The starting design is an 82-residue minibinder that lays its first strand and its first and third helices against the target, a ChsH2 C-terminal OB-fold domain-containing protein from Actinomycetes. Nothing was assayed: all structures and effects on binding are a model's predictions.

Target sequence: MTVRINPVARDEESAAFFDGAAVGEFRLLRRRSTGEYLDPRTVPDPDDDLEWTAAAGTGTVVSWSVVHKRARDGGEPERVVVGIVELAEGPWWWCRLDADPDADLWQLPVRAVFVPSGPEPDHEKVPVFAPAEEADHAR

Starting binder sequence: GEIIEVEVEFKYKGEPYSAKIKIKDEDILDEELELIALLMQQYPVENPNPSDEEVKKKYEQAKKFFERNPKLLKFFKEILNI

Predicted starting complex, target first:
Amino acid sequence: MTVRINPVARDEESAAFFDGAAVGEFRLLRRRSTGEYLDPRTVPDPDDDLEWTAAAGTGTVVSWSVVHKRARDGGEPERVVVGIVELAEGPWWWCRLDADPDADLWQLPVRAVFVPSGPEPDHEKVPVFAPAEEADHAR
Amino acid sequence: GEIIEVEVEFKYKGEPYSAKIKIKDEDILDEELELIALLMQQYPVENPNPSDEEVKKKYEQAKKFFERNPKLLKFFKEILNI
């Protein structure tokens, strides 16, 4: 099954994350003073001592749902799995899952796979979490 | 606009959950459905049996949060829409 991808345009705040994605590196914001990796829903204070830091890019599924998106080309509706992964570093990450929409995904070990967001070479790559066994195979 | 009922179904820790949200039809986008599904996955952790009013309040709080933080919303929409 092919994951559907929309082209991404980075901004100043997301540039470092997508720089990592371009080379297959999953990055998280980390507070230098405490070593804490930030939850992606955290709104950083401008005075925070934060850095984008290489992370494992692995975790386990704690929640998911199947979204039935309208087909743009008039075909059948697309089934998209979205969910929450508990990352090895602790934060819960909101993501698309490249997984069987009919399967029970509870605690499935997953790893980030960076896929093109569009057909052109300069389109950003974005993370999709896939079963760790399948992601290793794709290397 | 007319009020419609959207049912969001998801699973958390292997358990199925369902929540119903009444919203105006004219403003729903496909990207918002994905975000709504993710927001609703938070409720079983905090309150596994919320009332319709609690669900609506939480949904509106999340929308206001993202309205105040448009760059963060953009980031989530980017990584989720792929």
């Amino acid at each position: 099954m092919t994951v559907r991808i929309n082209p991404v345009a980075r901004d100043e705040e997301s540039a470092a994350f997508f720089d990592g994605a371009a080379v297959g590196e999953f990055r998280l914001l980390r507070r230098r003073s405490t070593g804490e990796y930030l939850d992606p829903r955290t709104v950083p204070d401008p005075d925070d001592d934060l850095e984008w830091t290489a992370a494992a890019g692995t975790g386990t599924v704690v929640s998911w749902s199947v979204v039935h998106k309208r087909a743009r080309d008039g075909g059948e509706p697309e089934r998209v799995v979205v969910g929450i992964v508990e990352l090895a570093e602790g934060p819960w990450w909101w993501c698309r899952l490249d997984a069987d929409p009919d399967a029970d995904l509870w605690q499935l070990p997953v790893r980030a796979v960076f896929v093109p967001s569009g057909p052109e070479p300069d389109h950003e790559k974005v993370p999709v979490f896939a079963p760790a066994e399948e992601a290793d195979h794709a290397r | 606009g007319e009020i419609i009922e959207v049912e969001v179904e998801f699973k958390y820790k292997g358990e199925p959950y369902s929540a119903k949200i009444k919203i105006k039809d004219e403003d729903i986008l496909d990207e918002e459905l994905e975000l709504i599904a993710l927001l609703m996955q938070q409720y079983p952790v905090e309150n596994p049996n919320p009332s319709d009013e609690e669900v609506k309040k939480k949904y509106e709080q999340a929308k206001k949060f993202f309205e105040r933080n448009p760059k963060l919303l953009k980031f989530f929409k980017e990584i989720l829409n792929i």

The binder's first strand makes backbone hydrogen bonds with target Ser63 and Trp64. On its first helix, Glu34 forms salt bridges with target Lys69 and Arg96, while Leu38 and Leu39 rest against target Trp94. On its third, Phe75 meets target Phe17, Phe18 and Trp93.

## Variant 1

Glu34→Asp/Leu38→Met/Asn69→Asp/Leu80→Ala in the binder scores below the starting design. The model cannot place this variant reliably, so its contacts are unknown. The shorter Asp34 may struggle to reach target Lys69 and Arg96, and Ala80 lacks most of the side chain that covered target Cys95.

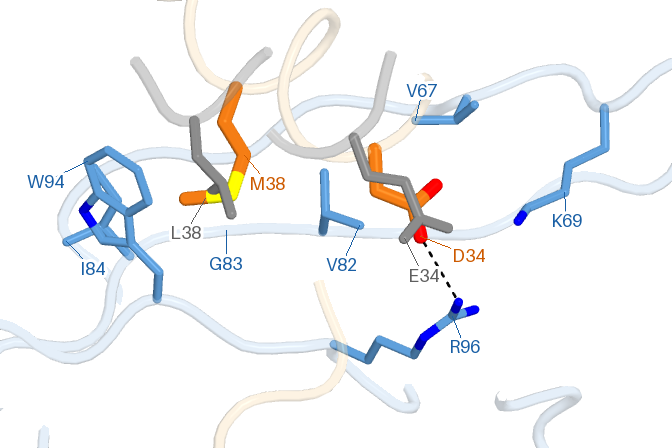
Leu38→Met and Glu34→Asp near target Lys69, Trp94 and Arg96, with old side chains gray, new ones orange and target residues blue. The close-ups each come from a single predicted structure, whose polar contacts are dashed; the text counts only contacts that most of the models share.

## Variant 2

Leu38→Met/Gln41→Lys is favored by the calculation and becomes the best design so far. Met38 keeps leucine's contacts with target Val82, Gly83 and Trp94 and also reaches Ile84. Lys41 gives up glutamine's hydrogen bonds to target Ser63, Trp64 and Ser65, lying instead against Ser63 and Ile84. Fuller nonpolar packing by these long, flexible side chains may explain their joint gain.

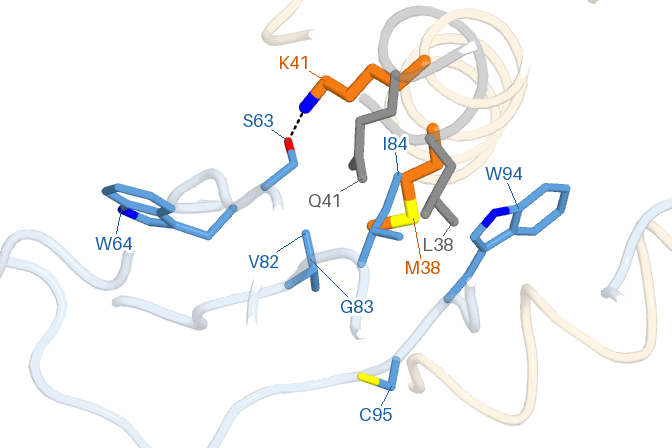
Gln41→Lys and Leu38→Met near target Ser63, Ile84 and Trp94, with the old binder overlaid on the new pose.

## Variant 3

Tyr43→Phe/Phe76→Tyr/Glu78→Met/Leu80→Ile brings a predicted gain, and all four substitutions are carried forward. Glu78 touched target Val8; Met78 also reaches target Phe18, plausibly suiting this nonpolar patch better than a carboxylate. Tyr76 preserves the ring's contacts with target Pro40, Trp93 and Trp94. Ile80 loses target Val82, and Phe43 makes no lasting contact.

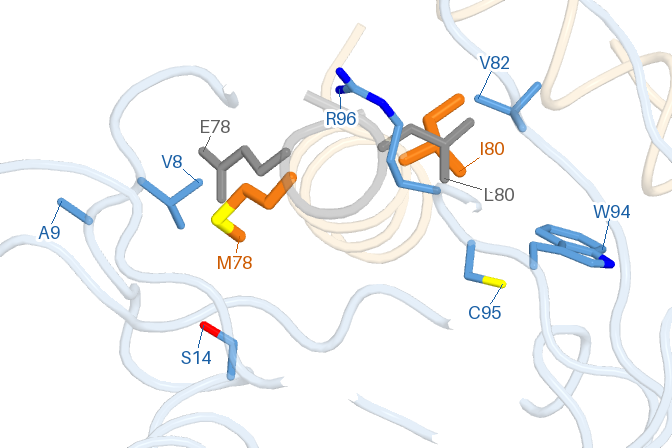
Glu78→Met and Leu80→Ile near target Val8, Val82, Trp94 and Cys95.

## Variant 4

Asn81→Val/Ile82→Tyr causes a large predicted loss, leaving no dependable binding pose. The Asn81 side chain hydrogen-bonded to target Asn6, which valine's cannot do. Tyrosine may also be too bulky where Ile82 lay against target Val67 and Val82.

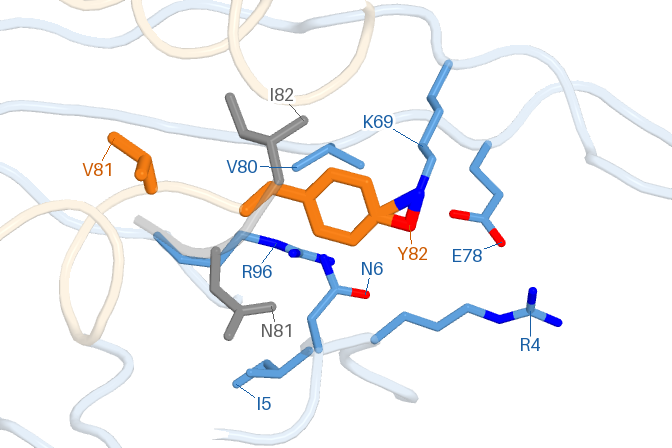
Ile82→Tyr and Asn81→Val near target Ile5, Asn6 and Lys69.

## Variant 5

Phe75→Ile/Tyr76→Met/Met78→Val/Asn81→Leu scores far below the best design so far, and its placement is uncertain. It removes both binder rings that met target Trp93, shortens the side chain covering target Val8 and Phe18, and deletes the amide bonded to target Asn6. Lost aromatic packing is a plausible cause, though not an isolated one.

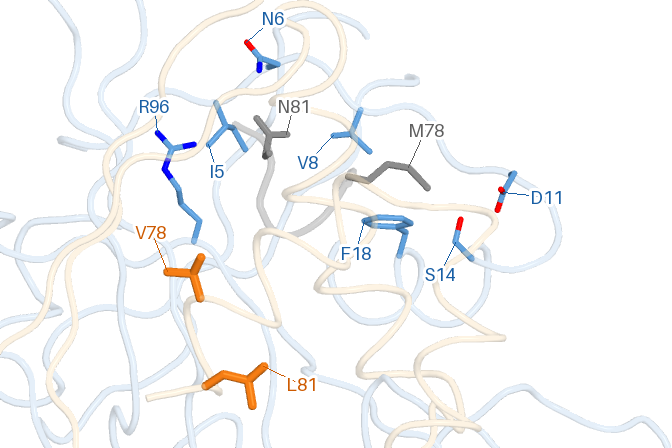
Asn81→Leu and Met78→Val near target Asn6, Val8 and Phe18, with the variant overlaid on the earlier pose.

## Variant 6

Gln42→Val/Tyr76→Leu/Met78→Trp/Ile79→Thr is strongly disfavored by the calculation, which finds no convincing complex. Valine cannot reproduce the side-chain hydrogen bond from Gln42 to target Trp94, and Leu76 lacks tyrosine's flat face. Threonine brings a hydroxyl where Ile79 met target Phe17, Phe18, Trp93 and Cys95, probably a poor match for that oily surface.

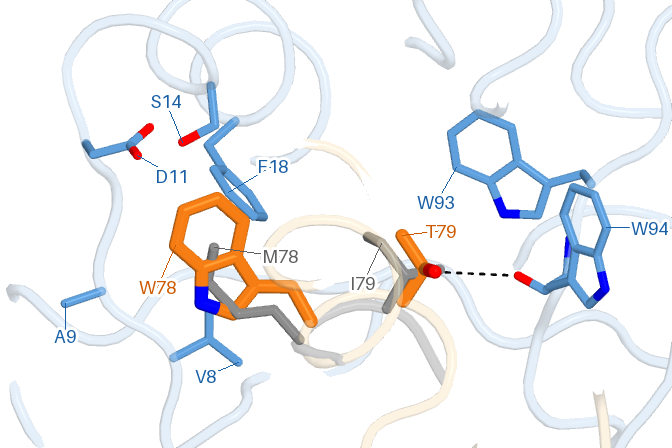
Met78→Trp and Ile79→Thr near target Val8, Phe18 and Trp93.

## Variant 7

Gln42→Tyr/Tyr76→Met/Met78→Lys/Ile82→Leu is predicted to diminish binding. Tyr42 loses glutamine's hold on target Arg41, Trp92 and Trp94, while Met76 retains target Trp94 but leaves Pro40 and Trp93. Leu82 moves from target Val67 and Val82 to Val80. Lys78 keeps methionine's packing partners and adds a hydrogen bond to the target's Ala9 backbone, apparently too little to compensate.

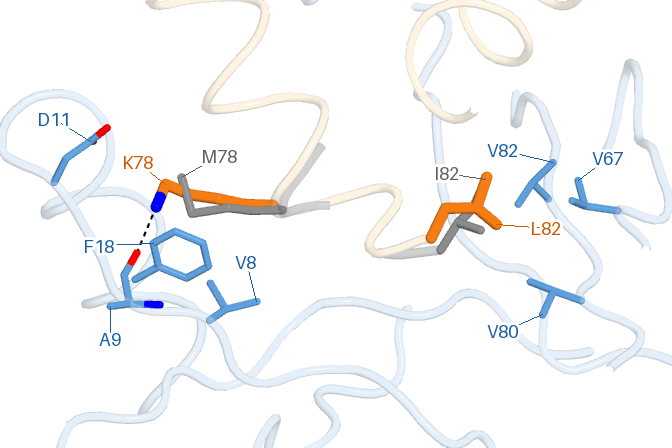
Met78→Lys and Ile82→Leu near target Val8, Ala9, Phe18 and Val80.

## Variant 8

With Gly14→Ser/Leu35→Val/Asn69→Lys, the predicted loss is large. Both loop substitutions add contact: Ser14 hydrogen-bonds to target Asp104, and Lys69 leans on target Val43, which asparagine only grazed. The shorter Val35, however, no longer reaches target Trp94, and binder Met38 and Lys41 lose interactions with target Ile84 and Ser63 respectively. Seating the first helix may matter more than adding peripheral contacts.

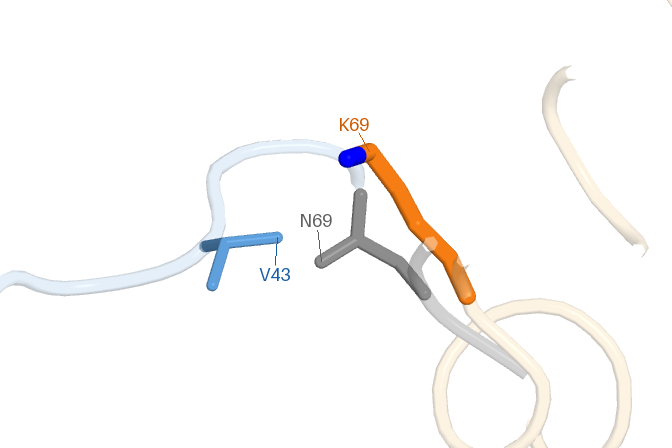
Asn69→Lys beside target Val43.

## Variant 9

Phe65→Val/Lys71→Leu/Ile82→Leu is predicted to diminish binding sharply, and no trustworthy pose emerges. It removes the ring that lay against target Arg41 and Val43, along with the charge paired with target Glu13. Leu82 allowed a defined pose in variant 7, so suspicion falls on the other substitutions or on the combination.

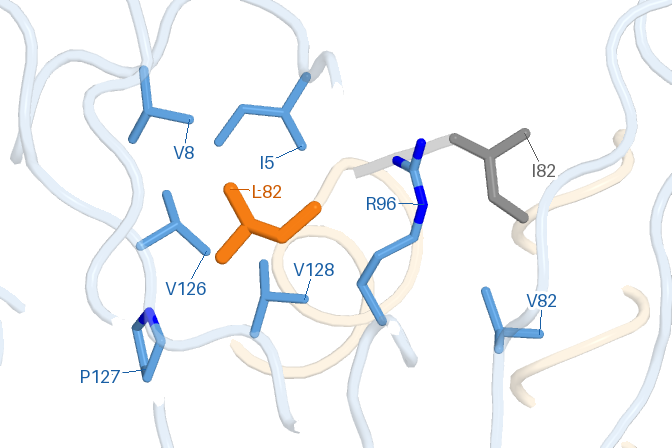
Ile82→Leu near target Ile5, Val82 and Arg96, with the variant overlaid on the earlier pose.

## Variant 10

Glu34→Ile/Ile82→Glu is heavily disfavored by the calculation, with the binder's position unresolved. Both original side chains touched target Val67 and Val82. Glu82 would bring charge to these valines, while the branched Ile34 may fit less readily than glutamate's flexible stem.

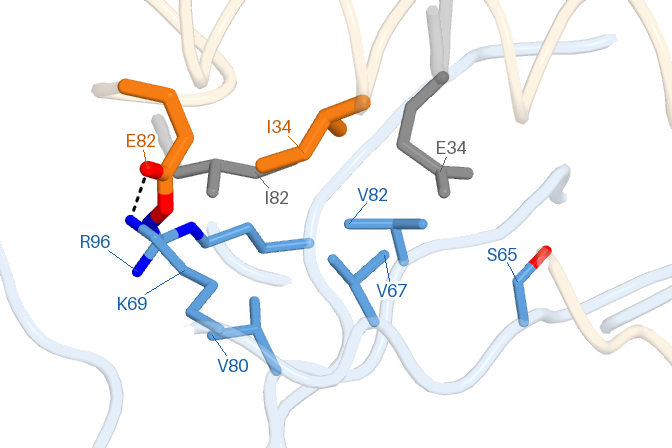
Ile82→Glu and Glu34→Ile near target Val67, Lys69 and Val82.

## Variant 11

Lys71→Ser, made alone, scores below the best design so far. Lysine both lay along target Glu13 and formed a salt bridge with it, whereas serine offers only a hydrogen bond. This acidic edge of the site appears to prefer a long, positively charged partner.

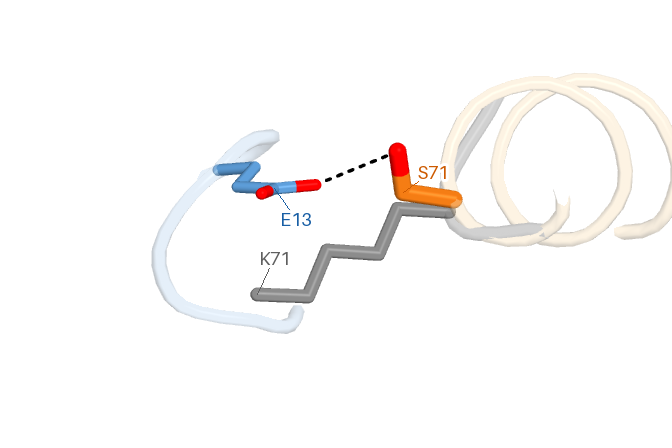
Lys71→Ser beside target Glu13.

## Variant 12

Pro44→Leu is predicted to boost binding and is retained. Neither residue contacts the target consistently, so the effect is probably indirect. Proline lacks the amide hydrogen used in helical hydrogen bonding, and leucine may let the first helix settle better. On the binder's strand, Phe10 now touches target Ser63, and Tyr12 meets target Val62 and hydrogen-bonds to target Glu86.

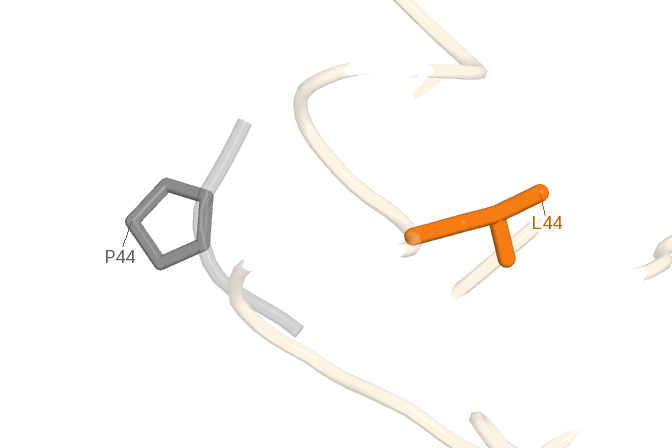
Pro44→Leu, with the old binder overlaid on the new pose and no target residue close enough to draw.

## Variant 13

Glu34→Val/Met38→Ser/Ile80→Asp incurs a large predicted loss and cannot be positioned with confidence. Serine is probably too small to replace methionine across target Val82, Ile84 and Trp94, and Asp80 would put charge against target Trp94 and Cys95. Val34 also lacks the carboxylate that hydrogen-bonded to target Ser65.

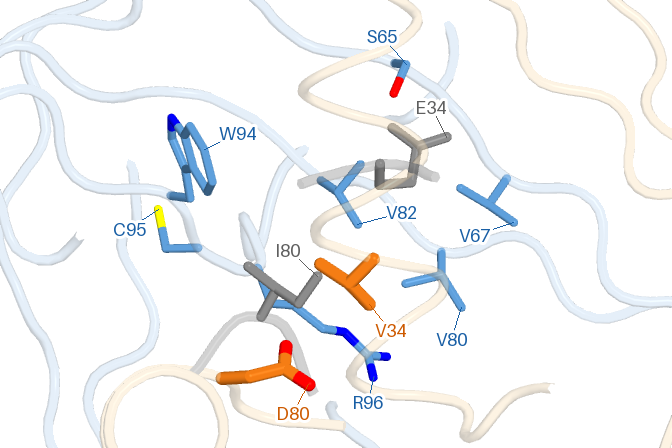
Ile80→Asp and Glu34→Val near target Ser65, Val82, Trp94 and Cys95.

## Variant 14

Phe10→Gly/Met38→Ile/Gln42→Tyr/Glu46→Phe scores far below the best design so far, and the binder shifts on the target. Gly10 forfeits the ring's contacts with target Val62, Ser63 and Trp92, and Ile38 disengages from methionine's patch. Phe46 trades a salt bridge with target Arg41 for packing against target Trp92. Tyr42 still reaches target Arg41 and Trp94, but seemingly cannot offset these losses.

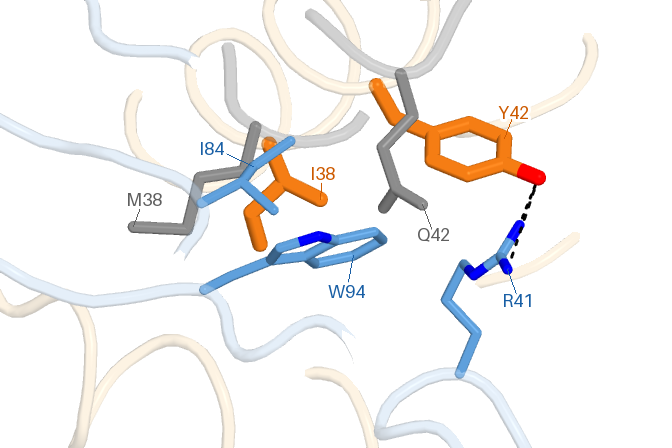
Gln42→Tyr and Met38→Ile near target Arg41, Ile84 and Trp94, with the old binder overlaid on the new pose.

## Variant 15

Ile3→Glu/Phe43→Tyr/Ile80→Leu scores above the best design so far and replaces it, restoring the starting residues at positions 43 and 80. Leu80 keeps target Trp94 and Cys95 and regains Val82, perhaps because it branches farther from the backbone. Positions 3 and 43 lack persistent target contacts before and after, though they could contribute indirectly.

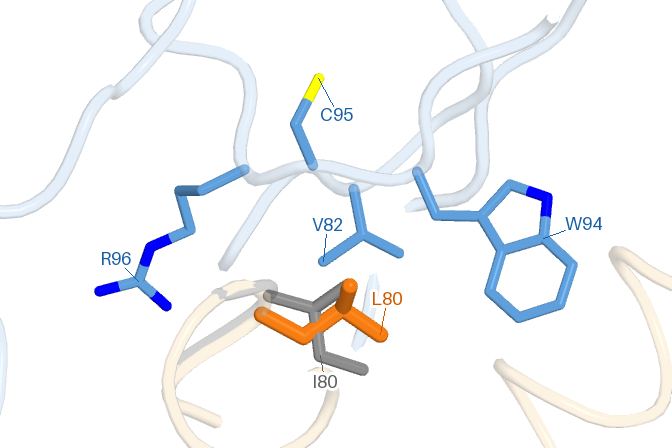
Ile80→Leu near target Val82, Trp94 and Cys95.

## Variant 16

For Lys13→Arg/Gly14→Leu/Lys74→Glu/Phe75→Arg, the model predicts a large loss and offers no reliable pose. Positions 13 and 14 only brushed target Trp106, making the helix substitutions likelier causes. Glu74 reverses the charge that paired with target Asp11, and Arg75 puts a charged group where phenylalanine nestled among target Phe17, Phe18 and Trp93.

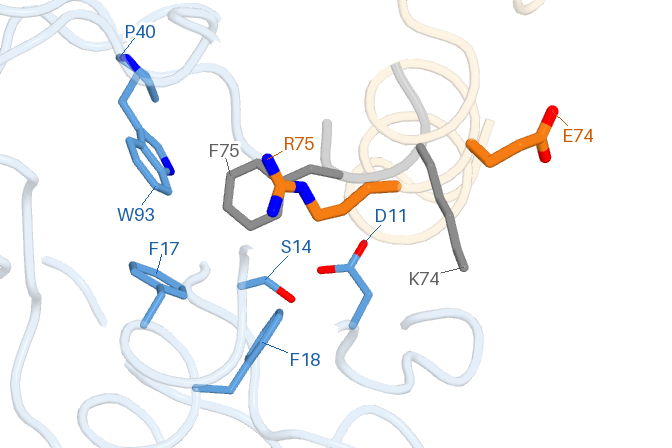
Phe75→Arg and Lys74→Glu near target Asp11, Phe17, Phe18 and Trp93.

## Variant 17

Met38→Thr/Tyr76→Ala/Asn81→Ile is predicted to diminish binding greatly, and its contacts cannot be assigned. Two side chains that covered target Trp94 shrink together, probably leaving gaps. Isoleucine also lacks the amide with which Asn81 bonded to the target's Asn6 backbone.

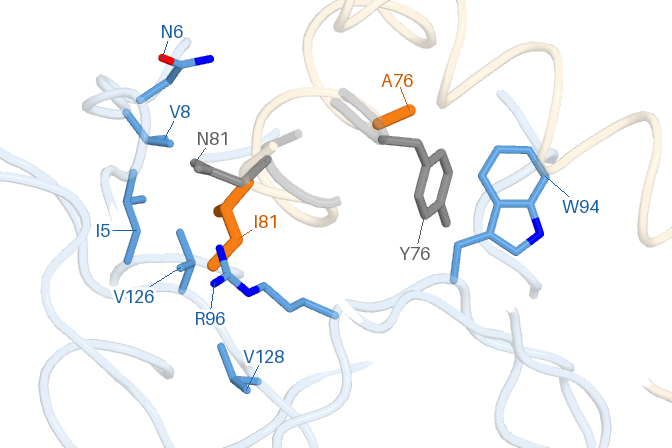
Asn81→Ile and Tyr76→Ala near target Asn6, Trp94 and Arg96.

## What the predictions favor

The best design overall is variant 15, which scores far above the start and has a confidently modelled interface. Its net substitutions are Ile3→Glu/Leu38→Met/Gln41→Lys/Pro44→Leu/Phe76→Tyr/Glu78→Met.

Final binder sequence: GEEIEVEVEFKYKGEPYSAKIKIKDEDILDEELELIAMLMKQYLVENPNPSDEEVKKKYEQAKKFFERNPKLLKFYKMILNI

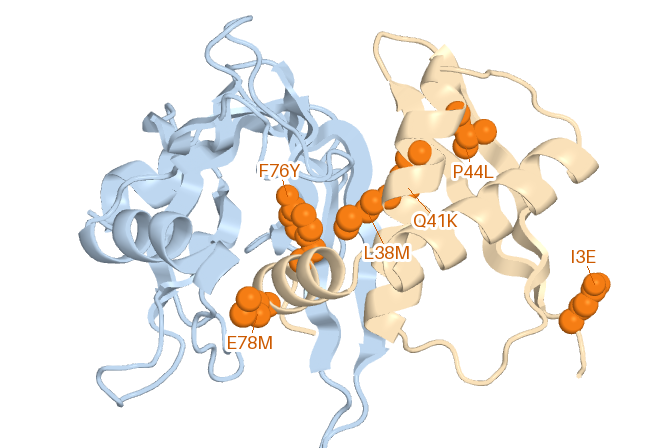
The final complex, with the target pale blue, the binder pale orange and side chains that differ from the start as orange spheres.

The predictions favor a binder that surrounds target Trp94 and its neighbors with sizeable nonpolar side chains: Leu35, Met38, Leu39 and Leu80. They favor aromatic rings at binder positions 75 and 76 against target Trp93, Met78 and Ile79 over target Val8, Phe17 and Phe18, and Phe10 and Tyr12 against target Trp92. Binder Glu34 and Ile82 cover target Val67 and Val82.

Around this core they favor complementary polar groups: binder Lys71, Lys74 and Glu46 opposite target Glu13, Asp11 and Arg41, and hydrogen bonds from binder Lys41, Gln42 and Asn81 to target Ser63, Trp94 and Asn6, respectively.

Only the preferences for lysine over serine at 71 and leucine over proline at 44 rest on single substitutions; the rest are inferred from combined changes and modelled contacts. Within that limit, the predictions argue against shrinking the core side chains, placing charge at positions 75, 80 or 82, replacing the amides at 42 and 81, or giving up central packing for extra loop contacts.